The target is a group-specific protein from Bacillus, possibly a single domain of it.

Target sequence: MSKNANVLLSQIEIVIEITKNKQKEKEDPFYEDLLKRLNRLANYLQSNDYTNDGLESRRIKGAVRAYTDTGLVKSFDDPLLIELDKLETMLNEN

Starting nanobody, numbered sequentially along the chain: QVQLQESGGGLVQPGGSLRLSCAASGSLSGVIFVGWYRQVPGKERELVATIMLNGQTNFADSARGRFTISRGNAKNTVYLQMNNLKPEDTAVYYCWSFELNGGPIETWGQGTQVTVSS

The two are predicted to dock like this:
């Protein structure tokens, strides 16, 4: 594995924090569901010496496209858009 | 990888209209935003209007109510309709696209001059 779980966890926490701020500004089922998926992935990564079999990672796959389809994105510099793309890219490597 | 080519700029009197066109050399299907920026010499480029793949649009305050943005039916062209033009709209207008693939990827056209003067 070319990247370690600590790098992934750091990025997940960044995305969680941004998503919480978005939900605080405007409640939406998309943010609530994304937070659940991110927390599950973070817990999984912290809980064991795992092989990356892709189960919890698949719960995040496609999230950028799903977000852009919601109508919640207002600007290209939306921090959730940027950091979620970074996370999704990290999860697709290897 | 997308290349953008603007057209439709020119000289127009105050109160007039212009329609800018942006033709893409490739598919825009992977592009999240397409839009227009403008730049007055000595100032930074400023966003004018954007359109998302799902049709959602956004406008700078200076353009709201006077400008519209649309996609052509061919899907590789984006239009900026500018009405009630004012001298302060004088600028070079750039077509711009934005996509994400492990980070932001921006593409810019070469620019087209719009001059609003009597």
């Amino acid at each position: 594995m070319s990247k370690n779980a600590n790098v992934l966890l750091s990025q997940i926490e960044i995305v969680i924090e941004i998503t919480k701020n978005k939900q605080k500004e405007k409640e939406d089922p998309f943010y609530e569901d994304l937070l659940k998926r991110l927390n599950r992935l973070a817990n999984y990564l912290q809980s064991n010496d795992y092989t990356n079999d892709g189960l919890e990672s698949r719960r995040i796959k496609g999230a950028v496209r799903a977000y852009t389809d919601t109508g919640l994105v207002k600007s290209f510099d939306d921090p959730l858009l940027i950091e979620l793309d970074k996370l999704e890219t990290m999860l697709n490597e290897n | 990888q997308v290349q953008l080519q603007e057209s439709g700029g020119g000289l127009v009197q105050p109160g007039g209209s212009l329609r800018l066109s942006c033709a893409a050399s490739g598919s825009l299907s992977g592009v999240i935003f397409v839009g227009w920026y403008r730049q007055v010499p000595g100032k930074e480029r400023e966003l004018v209007a954007t359109i998302m793949l799902n049709g959602q649009t956004n406008f700078a305050d200076s353009a709201r109510g006077r400008f519209t943005i649309s996609r052509g039916n061919a899907k590789n062209t984006v239009y900026l309709q500018m009405n009630n033009l004012k001298p302060e709209d004088t600028a070079v207008y750039y077509c711009w696209s934005f996509e994400l693939n492990g980070g932001p990827i921006e593409t810019w056209g070469q620019g087209t001059q719009v001059t609003v003067s009597s």

All structures and binding effects here are computed, and it would take experiments to confirm them.

Phe98→Tyr + Leu100→Tyr + Asn101→Asp, made in CDR3 of the starting nanobody, is predicted to be severely damaging. In the template, Phe98 rests against the target's Phe76, Leu100 lies against its Leu81 and Asp85, and Asn101 grazes Asp85. The variant has no reliable pose. Two added hydroxyls at hydrophobic contacts, or a negative charge beside Asp85, could be responsible.

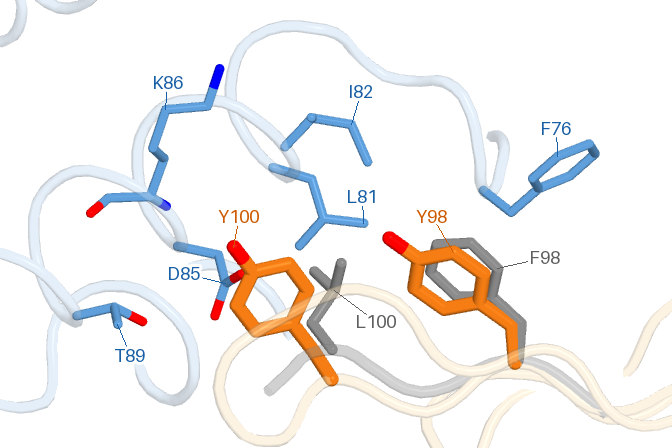
Leu100→Tyr and Phe98→Tyr laid onto the template's pose near target Phe76, Leu81 and Asp85, with old side chains gray, new ones orange and target residues blue. These views use one predicted model apiece and draw its polar contacts as dashes; the description keeps to bonds found in a majority of the models.

Phe33→Val + Asn58→Phe is predicted to impair binding greatly. The binder's Phe33, in CDR1, covers target Ser75 and Phe76, while Asn58, in CDR2, hydrogen-bonds to the backbone of target Lys74. Valine has less reach than the ring it replaces, and a phenylalanine side chain cannot make that bond. Either may explain why the variant cannot be placed with confidence.

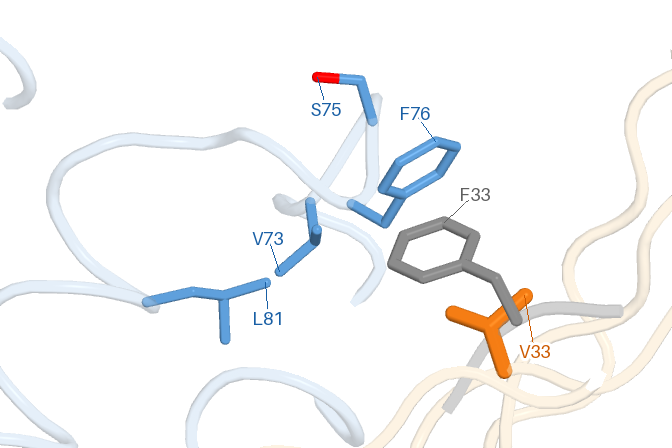
Phe33→Val beside target Val73, Ser75 and Phe76.

With Leu100→Arg + Asn101→Ile, predicted binding is much weaker, and no dependable complex emerges. Arginine might in principle pair with the target's Asp85, but it also brings a charge to the spot where leucine meets target Leu81. Isoleucine, meanwhile, puts a nonpolar group at the edge of Asp85.

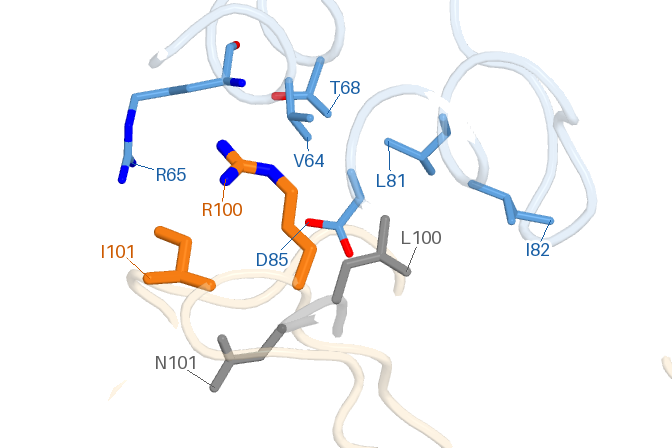
Leu100→Arg and Asn101→Ile near target Leu81, Ile82 and Asp85.

Asn58→Ser + Phe98→Leu is predicted to be deleterious. The shorter Ser58 loses the hydrogen bond to target Lys74 and finds no lasting partner. Leu98 still touches target Phe76, though perhaps less effectively than an aromatic ring does. The cost cannot be assigned to either swap alone.

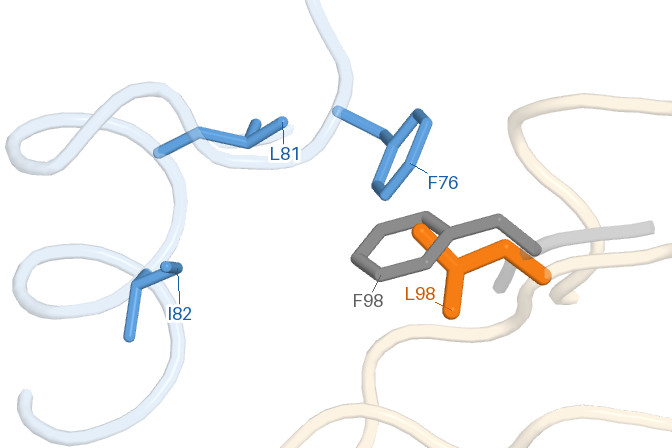
Phe98→Leu beside target Phe76, Leu81 and Ile82.

Leu53→Ile + Gly103→Ser is predicted to improve binding. In CDR2, Leu53 only brushes the target's Arg65, whereas Ile53 settles against both Arg65 and Thr68. In CDR3, Ser103 keeps the backbone hydrogen bond that glycine makes to target Asp85, and the neighboring Pro104 gains contact with target Ile82. Closer packing in both loops plausibly accounts for the gain, and this variant becomes the template.

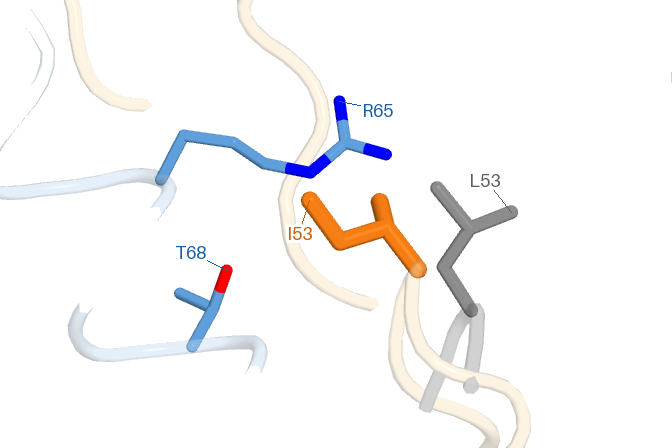
Leu53→Ile beside target Arg65 and Thr68.

Gly102→Ser + Ser103→Tyr is predicted to diminish binding sharply. The template's Gly102 hydrogen-bonds through its backbone to target Asp85 and Thr89, and Ser103 does the same to Asp85. Such bonds require the loop to lie close to the target helix. The extra bulk may prevent that approach, and the variant's position is uncertain.

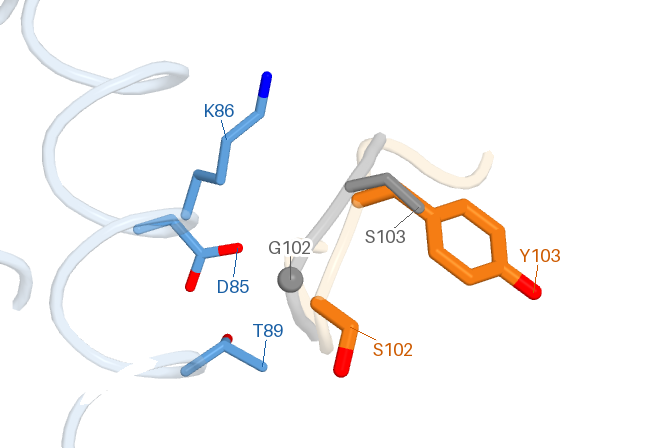
Gly102→Ser and Ser103→Tyr near target Asp85, Lys86 and Thr89.

Gly30→Asn + Asn101→Arg is predicted to be beneficial. Position 30, in CDR1, makes no persistent contact before or after. Arg101 only skims target Asp85 and Thr89, just as asparagine does, and the binder's Met52 loses its contact with target Thr68. A positive charge near Asp85 might help, but the contacts do not explain the gain. Both swaps enter the template.

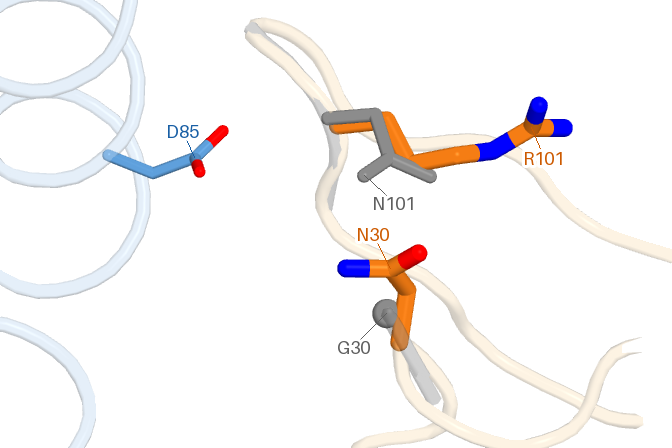
Asn101→Arg and Gly30→Asn, shown with target Asp85.

Trp96→Tyr + Arg101→Asp + Gly102→Leu is predicted to be highly deleterious, leaving no trustworthy pose. Tyrosine offers less surface than Trp96, which sits against target Phe76 in the template. Asp101 reverses the charge next to target Asp85, and Leu102 adds bulk where the backbone bonds to Asp85 and Thr89. Any of the three could contribute.

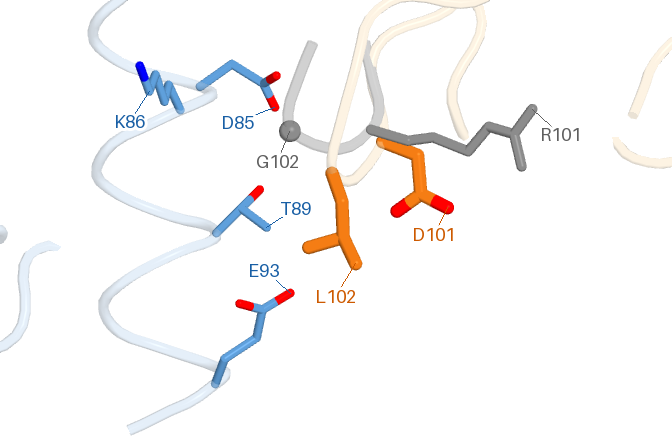
Gly102→Leu and Arg101→Asp laid onto the template's pose near target Asp85, Lys86 and Thr89.

Predicted binding is far weaker for Phe33→Trp + Leu100→Ser. Tryptophan keeps position 33 aromatic but may be too large for the place phenylalanine occupies against target Ser75 and Phe76. Serine removes most of the hydrophobic side chain that meets target Leu81 and Asp85. The variant yields no credible complex in which to check either idea.

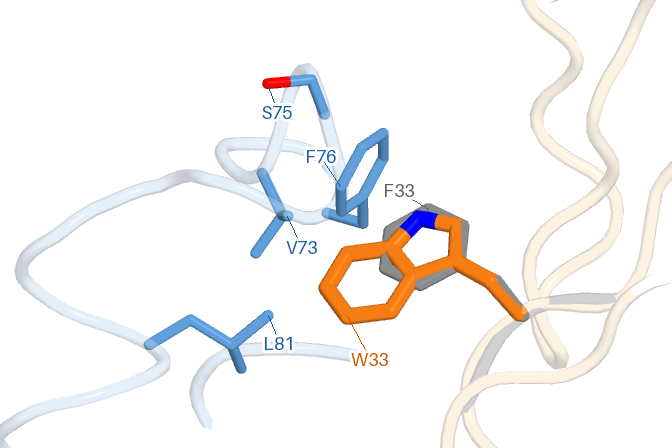
Phe33→Trp laid onto the template's pose near target Val73, Ser75 and Phe76.

Phe33→Gln + Phe98→Trp is predicted to impair binding severely. Gln33 still reaches the target's Phe76 but no longer Ser75. Trp98 keeps the contact with Phe76 and extends to target Leu81 and Ile82. Touching more residues therefore need not help: the polar glutamine may be a poor partner for Phe76, or the larger indole may fit awkwardly.

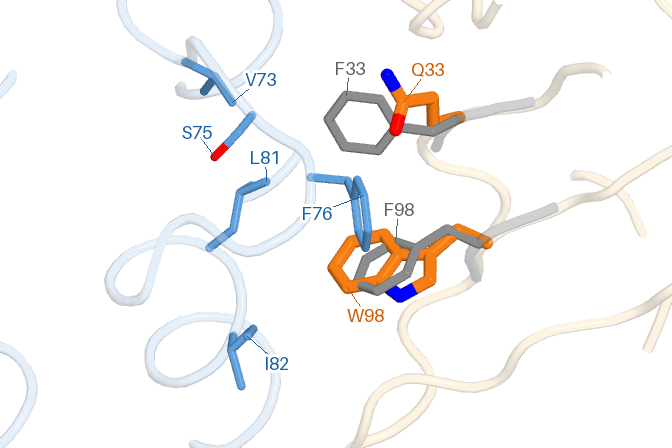
Phe33→Gln and Phe98→Trp around target Ser75, Phe76, Leu81 and Ile82.

Gly102→Phe + Pro104→Asn is predicted to be very damaging, and the binding mode is unresolved. A large ring replaces the glycine whose backbone bonds to target Asp85 and Thr89. Asparagine replaces the proline lying against target Ile82, giving up both a nonpolar surface and a restraint on the backbone. Either could alter the shape of CDR3.

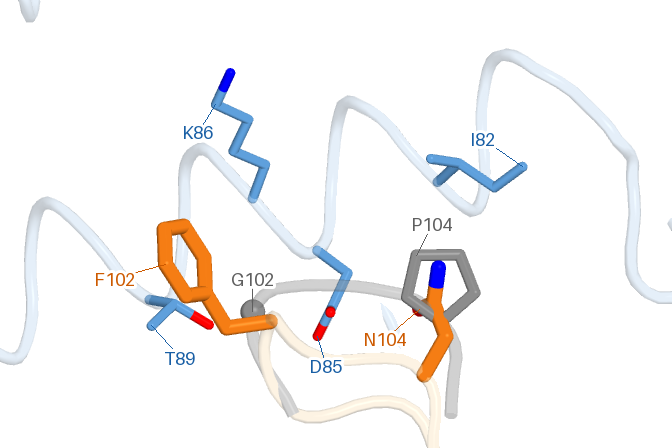
Gly102→Phe and Pro104→Asn near target Ile82, Asp85 and Thr89.

Phe33→His + Asn54→Thr + Pro104→Asn is predicted to diminish binding greatly. The swaps reach all three binding loops: Phe33 meets target Ser75 and Phe76, Asn54 hydrogen-bonds to the backbone of target Thr68, and Pro104 meets target Ile82. Two nonpolar contacts become more polar, and threonine may not reproduce asparagine's bond. No convincing pose remains to distinguish these possibilities.

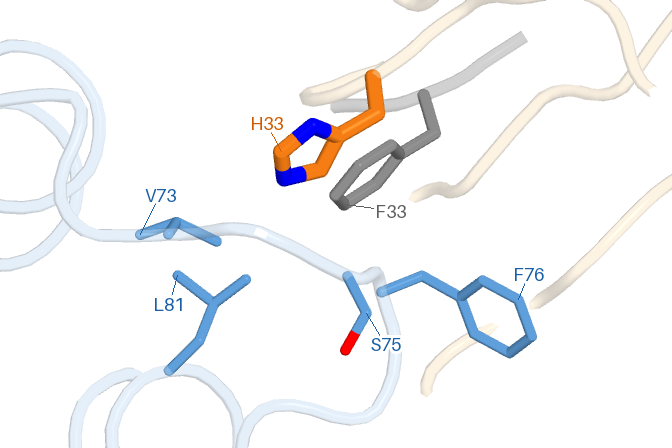
Phe33→His beside target Val73, Ser75 and Phe76.

Leu100→Ile + Arg101→Lys is predicted to be strongly deleterious. Ile100 keeps leucine's contacts with target Leu81 and Asp85 and adds Ile82, while Lys101 skims Asp85 and Thr89 as arginine does. The binder's Ile32 and Met52 also regain contact with target Thr68. These contacts do not account for the loss, which suggests that exact side-chain shape matters here beyond hydrophobicity and charge.

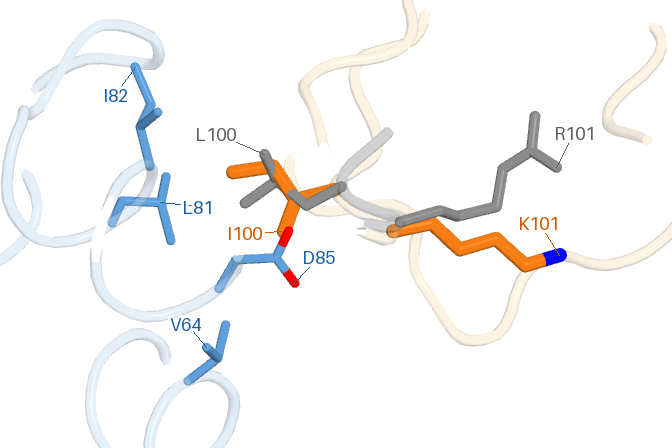
Leu100→Ile and Arg101→Lys near target Leu81, Ile82 and Asp85.

For Phe98→Leu + Leu100→Asp, predicted binding is much weaker, with no reliable placement on the target. Leu98 removes one of the rings around target Phe76. Asp100 sets a negative charge against the target's hydrophobic Leu81 and acidic Asp85, probably a poor match for both.

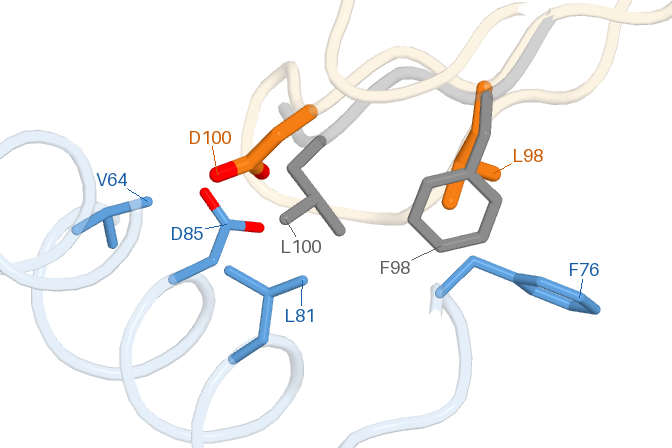
Leu100→Asp and Phe98→Leu laid onto the template's pose near target Phe76, Leu81 and Asp85.

Leu100→Gly + Gly102→Asp is predicted to impair binding heavily. Position 100 loses the entire side chain that meets target Leu81 and Asp85. Position 102 gains a carboxylate that could crowd or repel Asp85, one of its backbone's hydrogen-bond partners. These are inferences from the template, since the variant's own pose is doubtful.

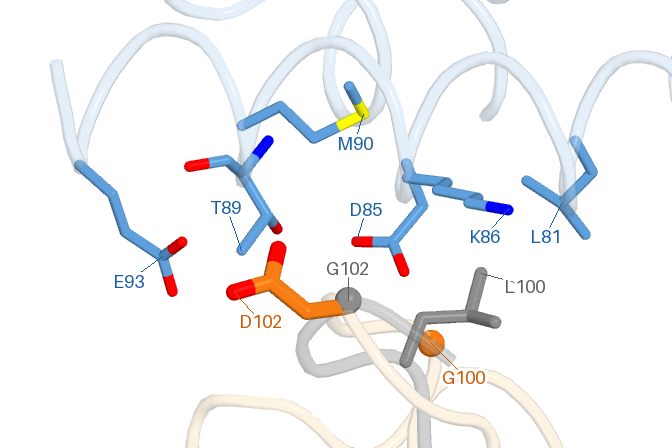
Leu100→Gly and Gly102→Asp laid onto the template's pose near target Leu81, Asp85 and Thr89.

Val31→Ala + Asn58→Asp + Glu99→Phe is predicted to boost binding. Positions 31 and 99 have no sustained contact with the target in either form. Asn58 by now only grazes target Lys74, Asp58 makes no stable contact, and the binder's Gln56 loses its hydrogen bond to the backbone of target Val73. The contacts leave the gain unexplained, although longer-range attraction to Lys74 or a change in loop shape is possible. All three swaps are kept.

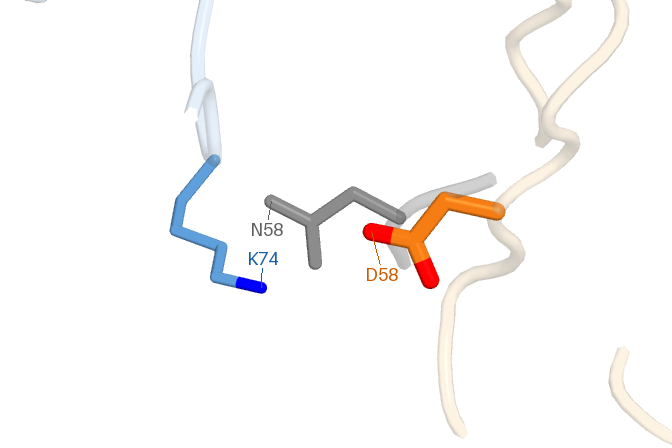
Asn58→Asp near target Lys74.

This variant is the best design overall, carrying Gly30→Asn + Val31→Ala + Leu53→Ile + Asn58→Asp + Glu99→Phe + Asn101→Arg + Gly103→Ser. Its interface is modelled with confidence, and its predicted binding is far stronger than that of the starting nanobody.

Final sequence: QVQLQESGGGLVQPGGSLRLSCAASGSLSNAIFVGWYRQVPGKERELVATIMINGQTDFADSARGRFTISRGNAKNTVYLQMNNLKPEDTAVYYCWSFFLRGSPIETWGQGTQVTVSS

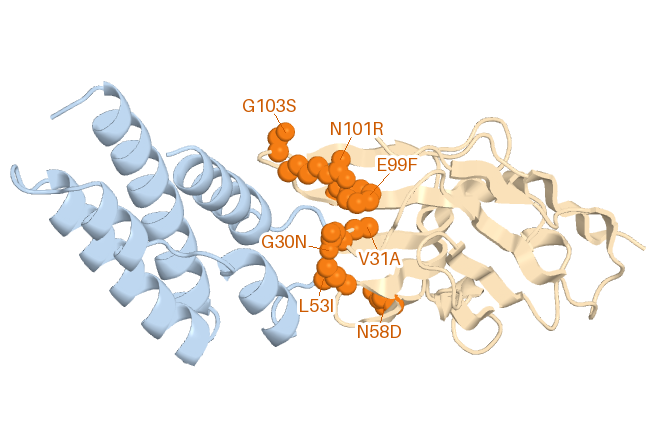
The whole final complex, with the target pale blue, the binder pale orange and side chains that differ from the start as orange spheres.

The predictions favor a binder that surrounds the target's loop residue Phe76 with aromatic side chains: Phe33, which also covers target Ser75, together with Trp96 and Phe98. Along the target's helix, they favor the binder's Leu100 against Leu81 and Asp85, and Pro104 against Ile82. Between these, glycine at 102 and a small residue such as serine at 103 appear to let the backbone hydrogen-bond to target Asp85, with Gly102 also reaching Thr89. In CDR2, the favored arrangement has hydrophobic Met52 on target Val73, branched Ile53 on target Arg65 and Thr68, and Asn54 bonded to the backbone of Thr68.

The predictions disfavor every variant that replaces the binder's Phe33, Trp96, Phe98, Leu100, Gly102 or Pro104, even with a similar residue, as well as those with Tyr103 or with Asp101 beside target Asp85. The room for change seems to lie at the margins, at binder positions 30, 31, 58 and 99, and at 101, where arginine is the favored choice. Because the swaps always come in groups, these preferences are inferred from combinations, and no single swap has a demonstrated effect of its own.